Student: The target is a protein, or one domain of it, from Photorhabdus luminescens subsp. laumondii TTO1: MYYYSAKTNGFYPIELEQNYIASGSLPDDVIEVSLDIYQEYAANNAPEGKYRIAGQNGLPEWADISPPTKEELQQYVESKKQQFIVESSQQIAPLQDAVDLGIATQEEEAALLVWKKYRVMLNRIDISQAPDIEWPEQPK

The starting nanobody, numbered sequentially, is: EVQLVESGGGLVQAGGSLGLSCSASGLTPFIRMTGWYRQAPGKQREFVARILDDGKTDYADTVKGRFTISRDNAKNTVYLQMNSLKPEDTAVYYCSSYSIVGESYWGQGTLVTVSS

Backbone model:
Amino acid sequence: MYYYSAKTNGFYPIELEQNYIASGSLPDDVIEVSLDIYQEYAANNAPEGKYRIAGQNGLPEWADISPPTKEELQQYVESKKQQFIVESSQQIAPLQDAVDLGIATQEEEAALLVWKKYRVMLNRIDISQAPDIEWPEQPK
Amino acid sequence: EVQLVESGGGLVQAGGSLGLSCSASGLTPFIRMTGWYRQAPGKQREFVARILDDGKTDYADTVKGRFTISRDNAKNTVYLQMNSLKPEDTAVYYCSSYSIVGESYWGQGTLVTVSS
């Protein structure tokens, strides 16, 4: 059997009540809830795109995760694009040095071309299309 | 991308306490929620707790009243305080995050062993 606390949005096994009292961790708003409520909101996984909240009646409810705004999506894509550009530039730099010094291996020359093509594709990404972005595959 | 690293796992006696940490790096401003999952040997991975970007929390029933999730945004770290531990809490604990575009990221896990 379980208590539910709207203050903590948590379920508390009643058989552990003495432990909660001893540690001072039992909320003062607990109510005993049915096994059906426990099964739906606690034992089962949350429905896709939802999370448990404390409802207005002191019982659990499902709430939707807020969808992102267009601006948030564009900022996300811009930040991700810049992260990938920085990472690719770090991979390119030593390969370019080897080519510039005339000591690159054939493998290093091939890798340089692949990484440069990747970075070109990243720079061409149109962030206004967020979230529908075709990300180029990162080289190995 | 987001990288997640768990720490704080170890051996603890039943009735004891242990705190886990999940440090995030990368695109952390765009994380919508972070949570803890656990997997005991021979069992399916199960939800433990989560904290959303607005601070709301959610717990599995088997841990309610014993575990507390919290977040320090300045450190990009999510904590799981585990009290009144039982042998049944023995598992590898994984940190997971979910981005505003539905991408999931997972840590490598930290082992918690609760001896009787």
């Amino acid at each position: 059997m379980y208590y539910y606390s709207a203050k903590t949005n948590g379920f508390y096994p009643i058989e552990l009540e003495q432990n909660y009292i001893a540690s001072g961790s039992l909320p003062d708003d607990v109510i005993e809830v049915s096994l059906d409520i426990y099964q739906e909101y606690a034992a089962n996984n949350a429905p896709e795109g939802k999370y448990r909240i404390a409802g207005q009646n002191g019982l659990p409810e499902w709430a939707d995760i807020s969808p992102p705004t267009k601006e948030e999506l564009q900022q996300y894509v811009e930040s991700k694009k810049q992260q990938f550009i920085v990472e690719s530039s770090q991979q390119i730099a030593p390969l370019q040095d080897a080519v510039d010094l005339g000591i690159a291996t054939q493998e290093e020359e091939a890798a340089l071309l692949v990484w440069k093509k990747y970075r070109v594709m990243l720079n061409r990404i149109d962030i206004s299309q967020a979230p529908d972005i075709e990300w180029p595959e990162q080289p190995k | 991308e987001v990288q997640l690293v768990e720490s704080g796992g170890g051996l603890v006696q039943a009735g004891g306490s242990l705190g886990l940490s999940c440090s995030a790096s990368g695109l952390t401003p765009f994380i919508r929620m972070t949570g803890w999952y656990r997997q005991a040997p021979g069992k399916q991975r199960e939800f433990v707790a989560r904290i959303l970007d607005d601070g709301k929390t959610d717990y599995a029933d088997t841990v309610k009243g014993r575990f507390t999730i919290s977040r320090d945004n300045a450190k990009n770290t999510v904590y799981l305080q585990m009290n009144s531990l039982k042998p049944e809490d023995t598992a590898v604990y994984y940190c997971s995050s979910y981005s505003i575009v539905g991408e999931s990221y997972w840590g490598q896990g930290t082992l918690v062993t609760v001896s009787s």

All structures and binding outcomes here are computed, not measured.

The first trial is Phe30Thr in the binder's CDR1, where phenylalanine rests against the target's Gln75, Tyr76 and Ser79. Does it strengthen the binder's hold?

Tutor: No, predicted binding gets weaker, and the binder has no reliable placement. Threonine is probably too small to cover that helix surface as the ring does.

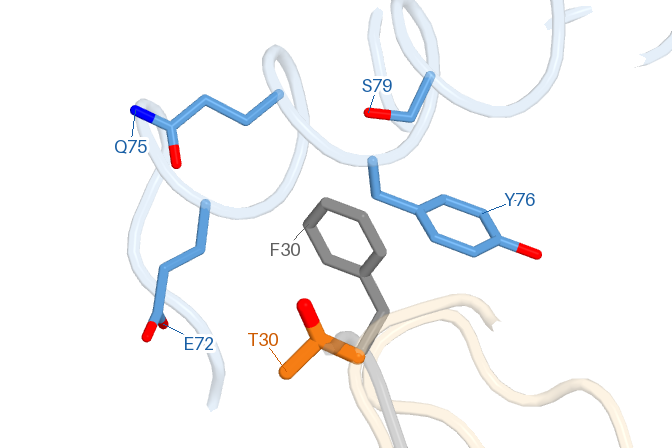
Phe30Thr overlaid on the earlier pose near Gln75, Tyr76 and Ser79, with old side chains gray, new ones orange and target residues blue. The close-ups each come from a single predicted structure, whose polar contacts are dashed; the discussion ignores those that don't recur across predictions.

Student: The binder's Met33 grazes target Ile65, its Ser99 grazes target Tyr76, and its Asp53 has no lasting contact. Would Met33Ala + Asp53Ser + Ser99Val make it better?

Tutor: Probably, yes, and this becomes the working design. Those positions touch much what they did before, but the pose shifts. Binder Leu27 now also lies against Tyr76, and framework Arg45 and Phe47 form backbone hydrogen bonds with target Asn45. The new seating may explain the gain, though no single substitution can be credited.

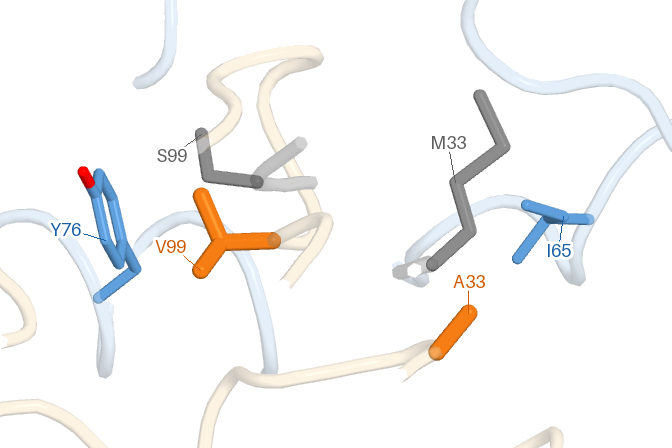
Met33Ala and Ser99Val beside target Ile65 and Tyr76.

Student: Binder Arg32 lies against Ile65 and forms a salt bridge with Glu72. In CDR3, Tyr98 covers the target's Glu48, Gly49 and Ile65, and Ser104 hydrogen-bonds to Glu48. How does Arg32Ile + Tyr98Lys + Ser104Tyr affect recognition?

Tutor: Predicted recognition suffers badly, with no trustworthy pose. Losing the salt bridge, the aromatic cover or the small hydrogen-bonding side chain could each contribute.

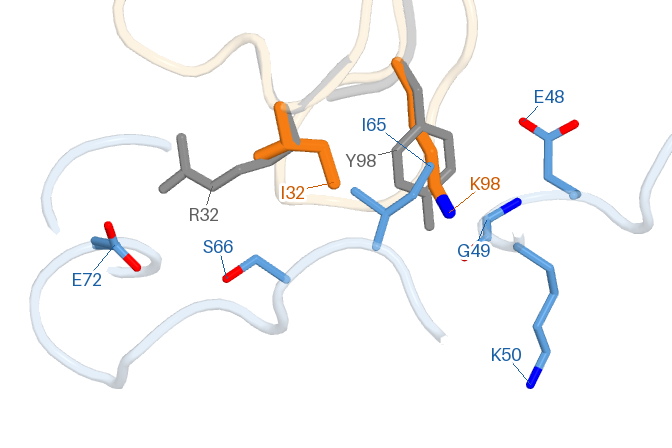
Arg32Ile and Tyr98Lys overlaid on the earlier pose near target Glu48, Gly49, Ile65 and Glu72.

Student: Does Arg32Val alone, at that same contact with Ile65 and Glu72, strengthen the hold?

Tutor: No, predicted binding gets far weaker, and the placement is uncertain. This isolates position 32. Valine is short and uncharged, suggesting that arginine's reach and positive charge matter beside Glu72.

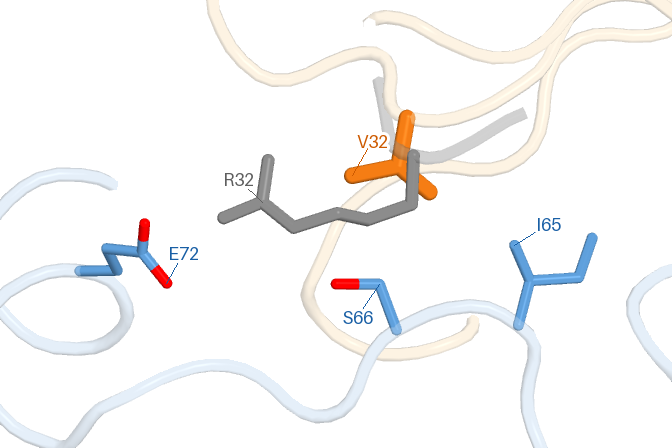
Arg32Val beside target Ile65, Ser66 and Glu72.

Student: Binder Ala33 brushes Ile65, Tyr98 covers Glu48, Gly49 and Ile65, and Tyr105 brushes Tyr76. Would Ala33Ile + Tyr98Asn + Tyr105Ile be an improvement?

Tutor: Probably not; it looks far worse, with no dependable docking. Asparagine offers much less packing surface than Tyr98, but the other substitutions may share the blame.

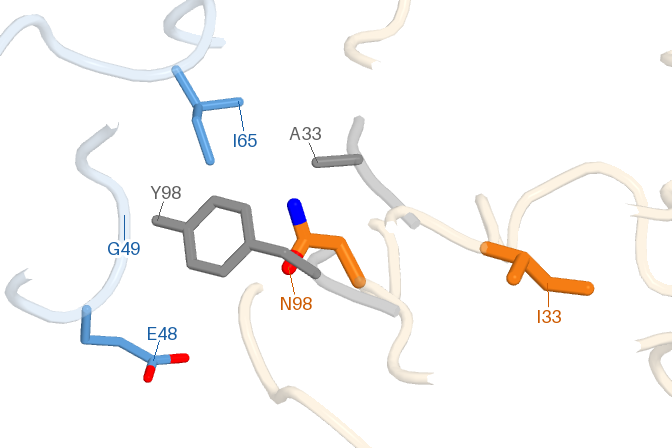
Tyr98Asn and Ala33Ile overlaid on the earlier pose near target Glu48, Gly49 and Ile65.

Student: Binder Arg32 meets Ile65 and Glu72, Leu52 in CDR2 nestles against Tyr51 and Ile65, and Val101 touches Tyr76. Could you help me understand the effect of Arg32His + Leu52Trp + Val101Glu?

Tutor: Recognition suffers greatly in the prediction, and no clear pose emerges. Histidine is shorter than arginine and mostly neutral, tryptophan may crowd leucine's place, and glutamate puts charge on a nonpolar contact. Their effects cannot be separated.

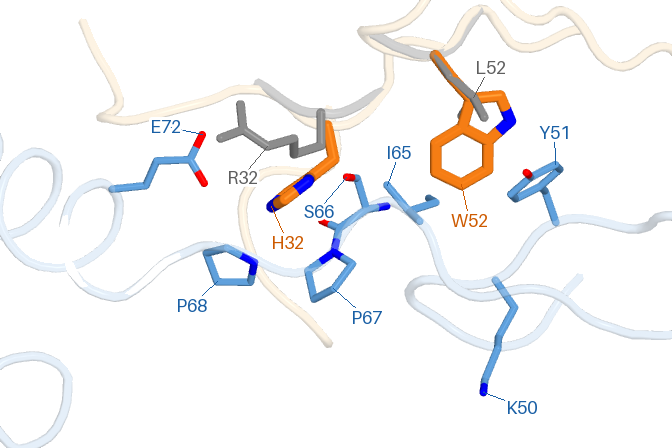
Arg32His and Leu52Trp overlaid on the earlier pose near target Tyr51, Ile65 and Glu72.

Student: In CDR2, Arg50 leans on target Tyr51 and Tyr59 skims target Arg52, while CDR3's Tyr98 covers Glu48, Gly49 and Ile65. Does Arg50Trp + Tyr59Asp + Tyr98Ala tighten the hold?

Tutor: No, modelled binding gets far weaker, without a credible placement. Alanine probably leaves a gap where the Tyr98 ring sat, although the CDR2 changes could also hurt.

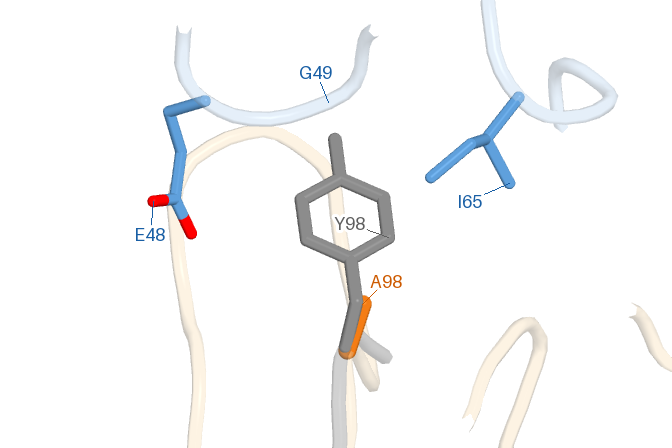
Tyr98Ala overlaid on the earlier pose near target Glu48, Gly49 and Ile65.

Student: Binder Leu52 contacts Tyr51 and Ile65, Ile100 sits among Pro68, Glu72, Leu73 and Tyr76, and Ser104 bonds to Glu48. Would Leu52Gly + Ile100Lys + Ser104Asp make the binder better?

Tutor: Probably not; it looks much worse, and the pose is unresolved. Plausibly, glycine removes packing, lysine brings charge into a largely nonpolar patch, and aspartate repels Glu48.

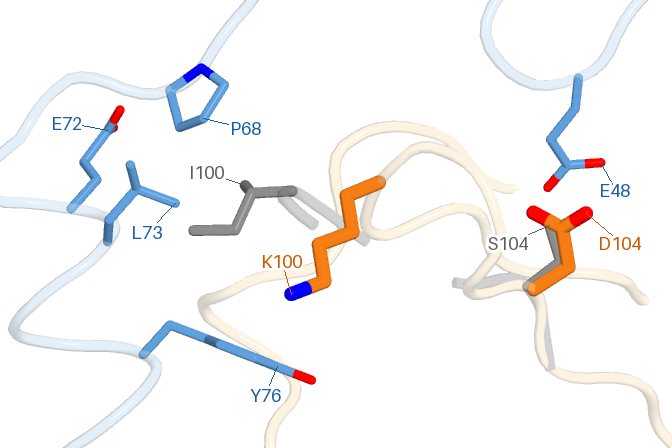
Ile100Lys and Ser104Asp overlaid on the earlier pose near target Glu48, Pro68, Glu72, Leu73 and Tyr76.

Student: Binder Val101 rests on target Tyr76. What does Val101Ile do to recognition?

Tutor: Predicted recognition looks essentially the same, so valine stays. Isoleucine touches Tyr76 too, and its extra carbon apparently adds nothing useful.

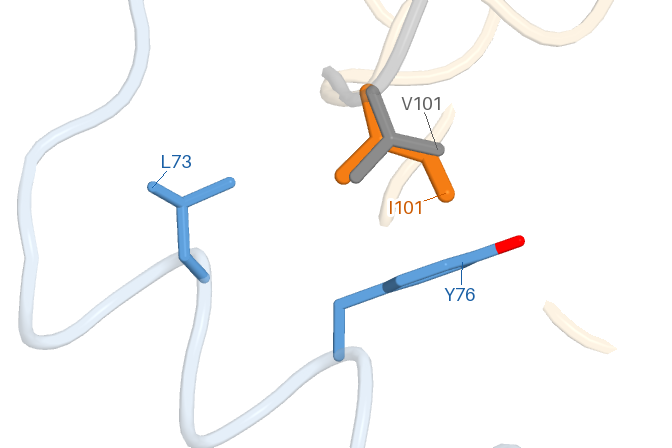
Val101Ile beside target Leu73 and Tyr76.

Student: Binder Ala33 only brushes Ile65. Does Ala33Ile by itself strengthen the hold?

Tutor: No, predicted binding gets weaker, and the placement becomes doubtful. The starting design accommodated flexible methionine here, so isoleucine's branching near the backbone may matter more than its size.

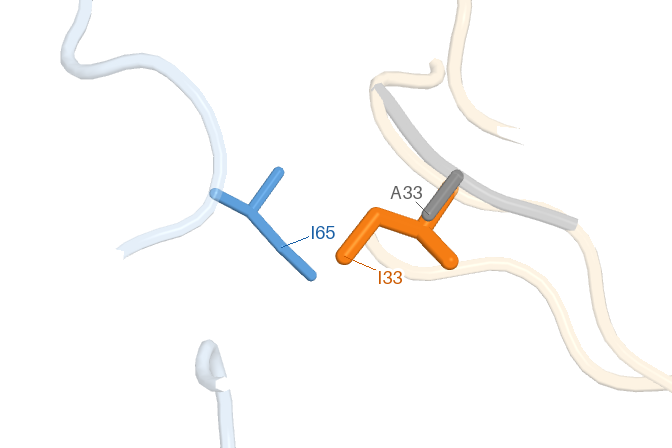
Ala33Ile overlaid on the earlier pose near target Ile65.

Student: Binder Phe30 lies on Gln75, Tyr76 and Ser79, Tyr59 skims Arg52, and Ser104 bonds to Glu48. Would Phe30Asn + Tyr59Trp + Ser104Tyr help?

Tutor: Probably not; it looks far worse, with no convincing pose. A small polar residue at 30 again accompanies a loss, consistent with the ring mattering, though the bulkier residues at 59 and 104 may contribute.

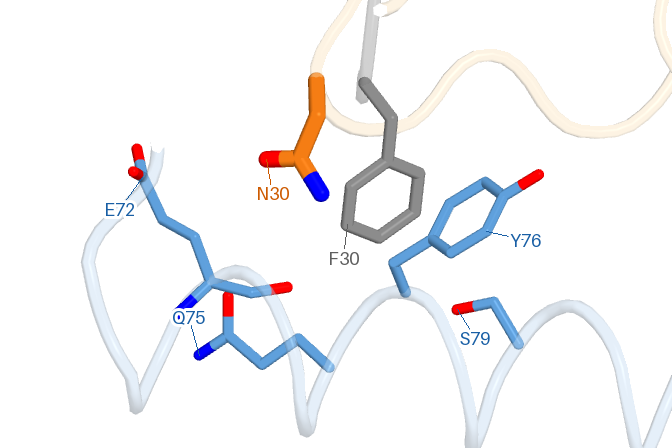
Phe30Asn overlaid on the earlier pose near target Glu72, Gln75, Tyr76 and Ser79.

Student: Pro29 in CDR1 has no persistent contact with the target. I wonder how Pro29Arg affects recognition.

Tutor: Predicted recognition improves greatly, making this the working design. Arg29 hydrogen-bonds to target Ser79. Elsewhere, binder Arg32 gains packing against Pro68 and Ala33 against Ile65, and Gly102 makes a backbone hydrogen bond with Glu48. Ile100 loses its contact with Glu72, and Val101 leaves Tyr76. Arginine's reach probably helps, and removing proline may let the loop settle differently.

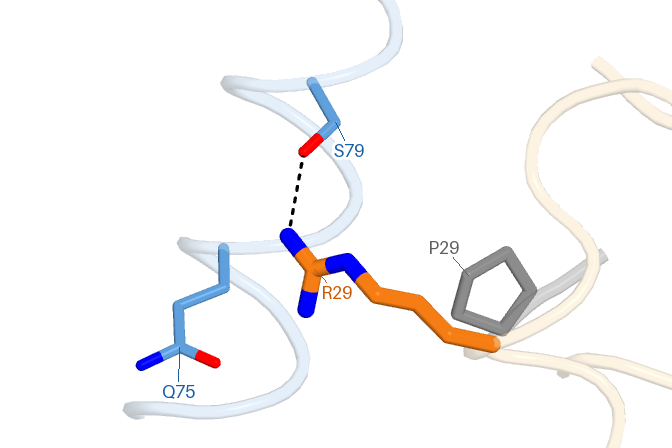
Pro29Arg beside target Gln75 and Ser79.

Student: Binder Leu27 lies along Tyr76, Ser79 and Lys80, Arg50 now hydrogen-bonds to the backbone of target Lys50, and Tyr98 covers Glu48, Gly49 and Ile65. Does Leu27Trp + Arg50Tyr + Tyr98Arg strengthen the hold?

Tutor: No, binding is predicted to get far weaker, with no reliable docking. Tryptophan may be too bulky against the helix, and the other substitutions may disrupt a hydrogen bond and aromatic packing.

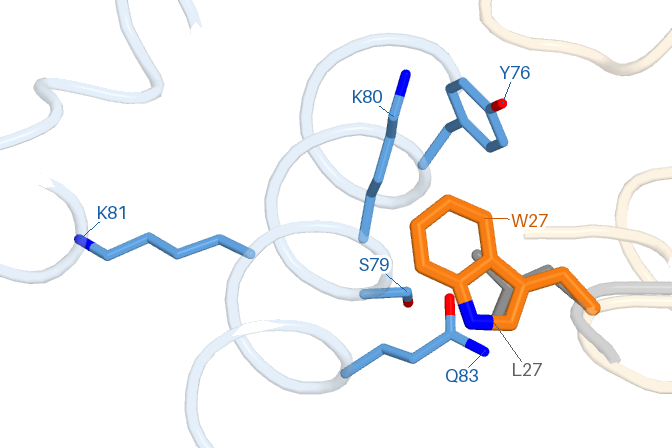
Leu27Trp overlaid on the earlier pose near target Tyr76, Ser79 and Lys80.

Student: Binder Arg29 bonds to Ser79, Arg50 to the Lys50 backbone, and Gly102 makes a backbone bond with Glu48. Would Arg29Lys + Arg50Gly + Gly102Arg improve things?

Tutor: Probably not; it looks far worse, and the pose is uncertain. Lysine keeps the charge but has different hydrogen-bonding geometry, glycine removes Arg50's side chain, and arginine at 102 may strain the loop. Any could be responsible.

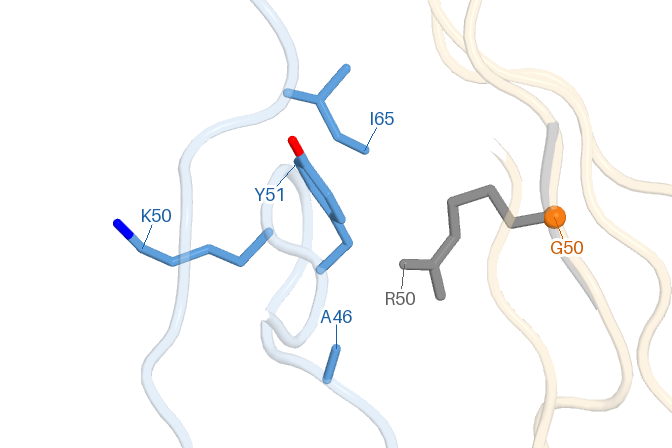
Arg50Gly overlaid on the earlier pose near target Ala46, Lys50, Tyr51 and Ile65.

Student: Binder Ala33 sits against Ile65, Leu52 against Tyr51 and Ile65, and Tyr105 now hydrogen-bonds to Tyr76. How does Ala33Ser + Leu52Ile + Tyr105Trp affect recognition?

Tutor: Predicted recognition suffers badly. Ile52 keeps leucine's partners, but Ser33 only grazes Ile65 and Trp105 makes no lasting contact. The binder's Arg32 loses Pro68, Val99 loses Tyr76, and Gly102 loses Glu48, while Ile100 regains Glu72 and Val101 regains Tyr76. This partly reverses the rearrangement seen with Pro29Arg, perhaps through loss of the tyrosine hydroxyl or added polarity at 33.

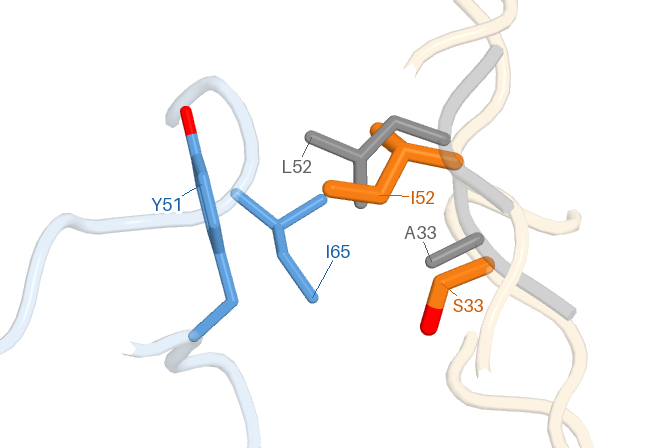
Leu52Ile and Ala33Ser beside target Tyr51 and Ile65.

Student: Which design is best overall?

Tutor: The one carrying Pro29Arg + Met33Ala + Asp53Ser + Ser99Val. It is predicted to bind far better than the start, with moderate confidence in its interface: EVQLVESGGGLVQAGGSLGLSCSASGLTRFIRATGWYRQAPGKQREFVARILSDGKTDYADTVKGRFTISRDNAKNTVYLQMNSLKPEDTAVYYCSSYVIVGESYWGQGTLVTVSS

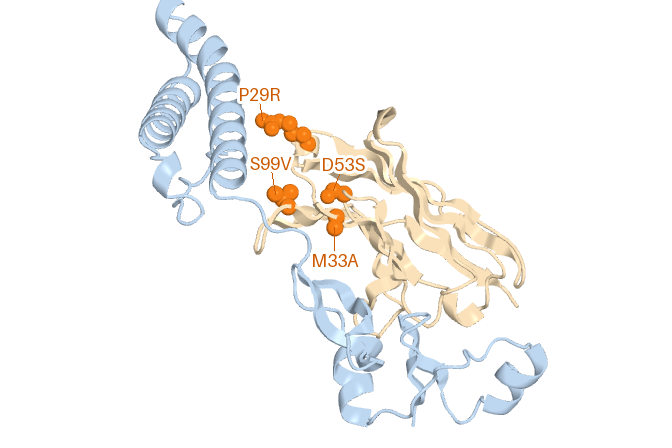
The final complex, with the target pale blue, the binder pale orange and the changed side chains as orange spheres.

Student: What does this target want from a binder?

Tutor: Along the target helix bearing Glu72, Tyr76 and Ser79, the predictions favor an aromatic ring at binder position 30, arginine at 29 to reach Ser79, and arginine at 32 to pair with Glu72. Single substitutions support each of these. Beside target Ile65, they favor alanine over isoleucine at 33, while 101 accepts valine or isoleucine.

Less certainly, since they changed only in combinations, the predictions favor keeping the binder's Leu27, Leu52, Tyr98 and Ile100 for packing, and Arg50, Gly102, Ser104 and Tyr105 for hydrogen bonds. Binder Glu103's salt bridge with Lys80 and the framework contacts go untested. Above all, they favor avoiding small polar residues at 30, short uncharged ones at 32, and changes to several established contacts at once.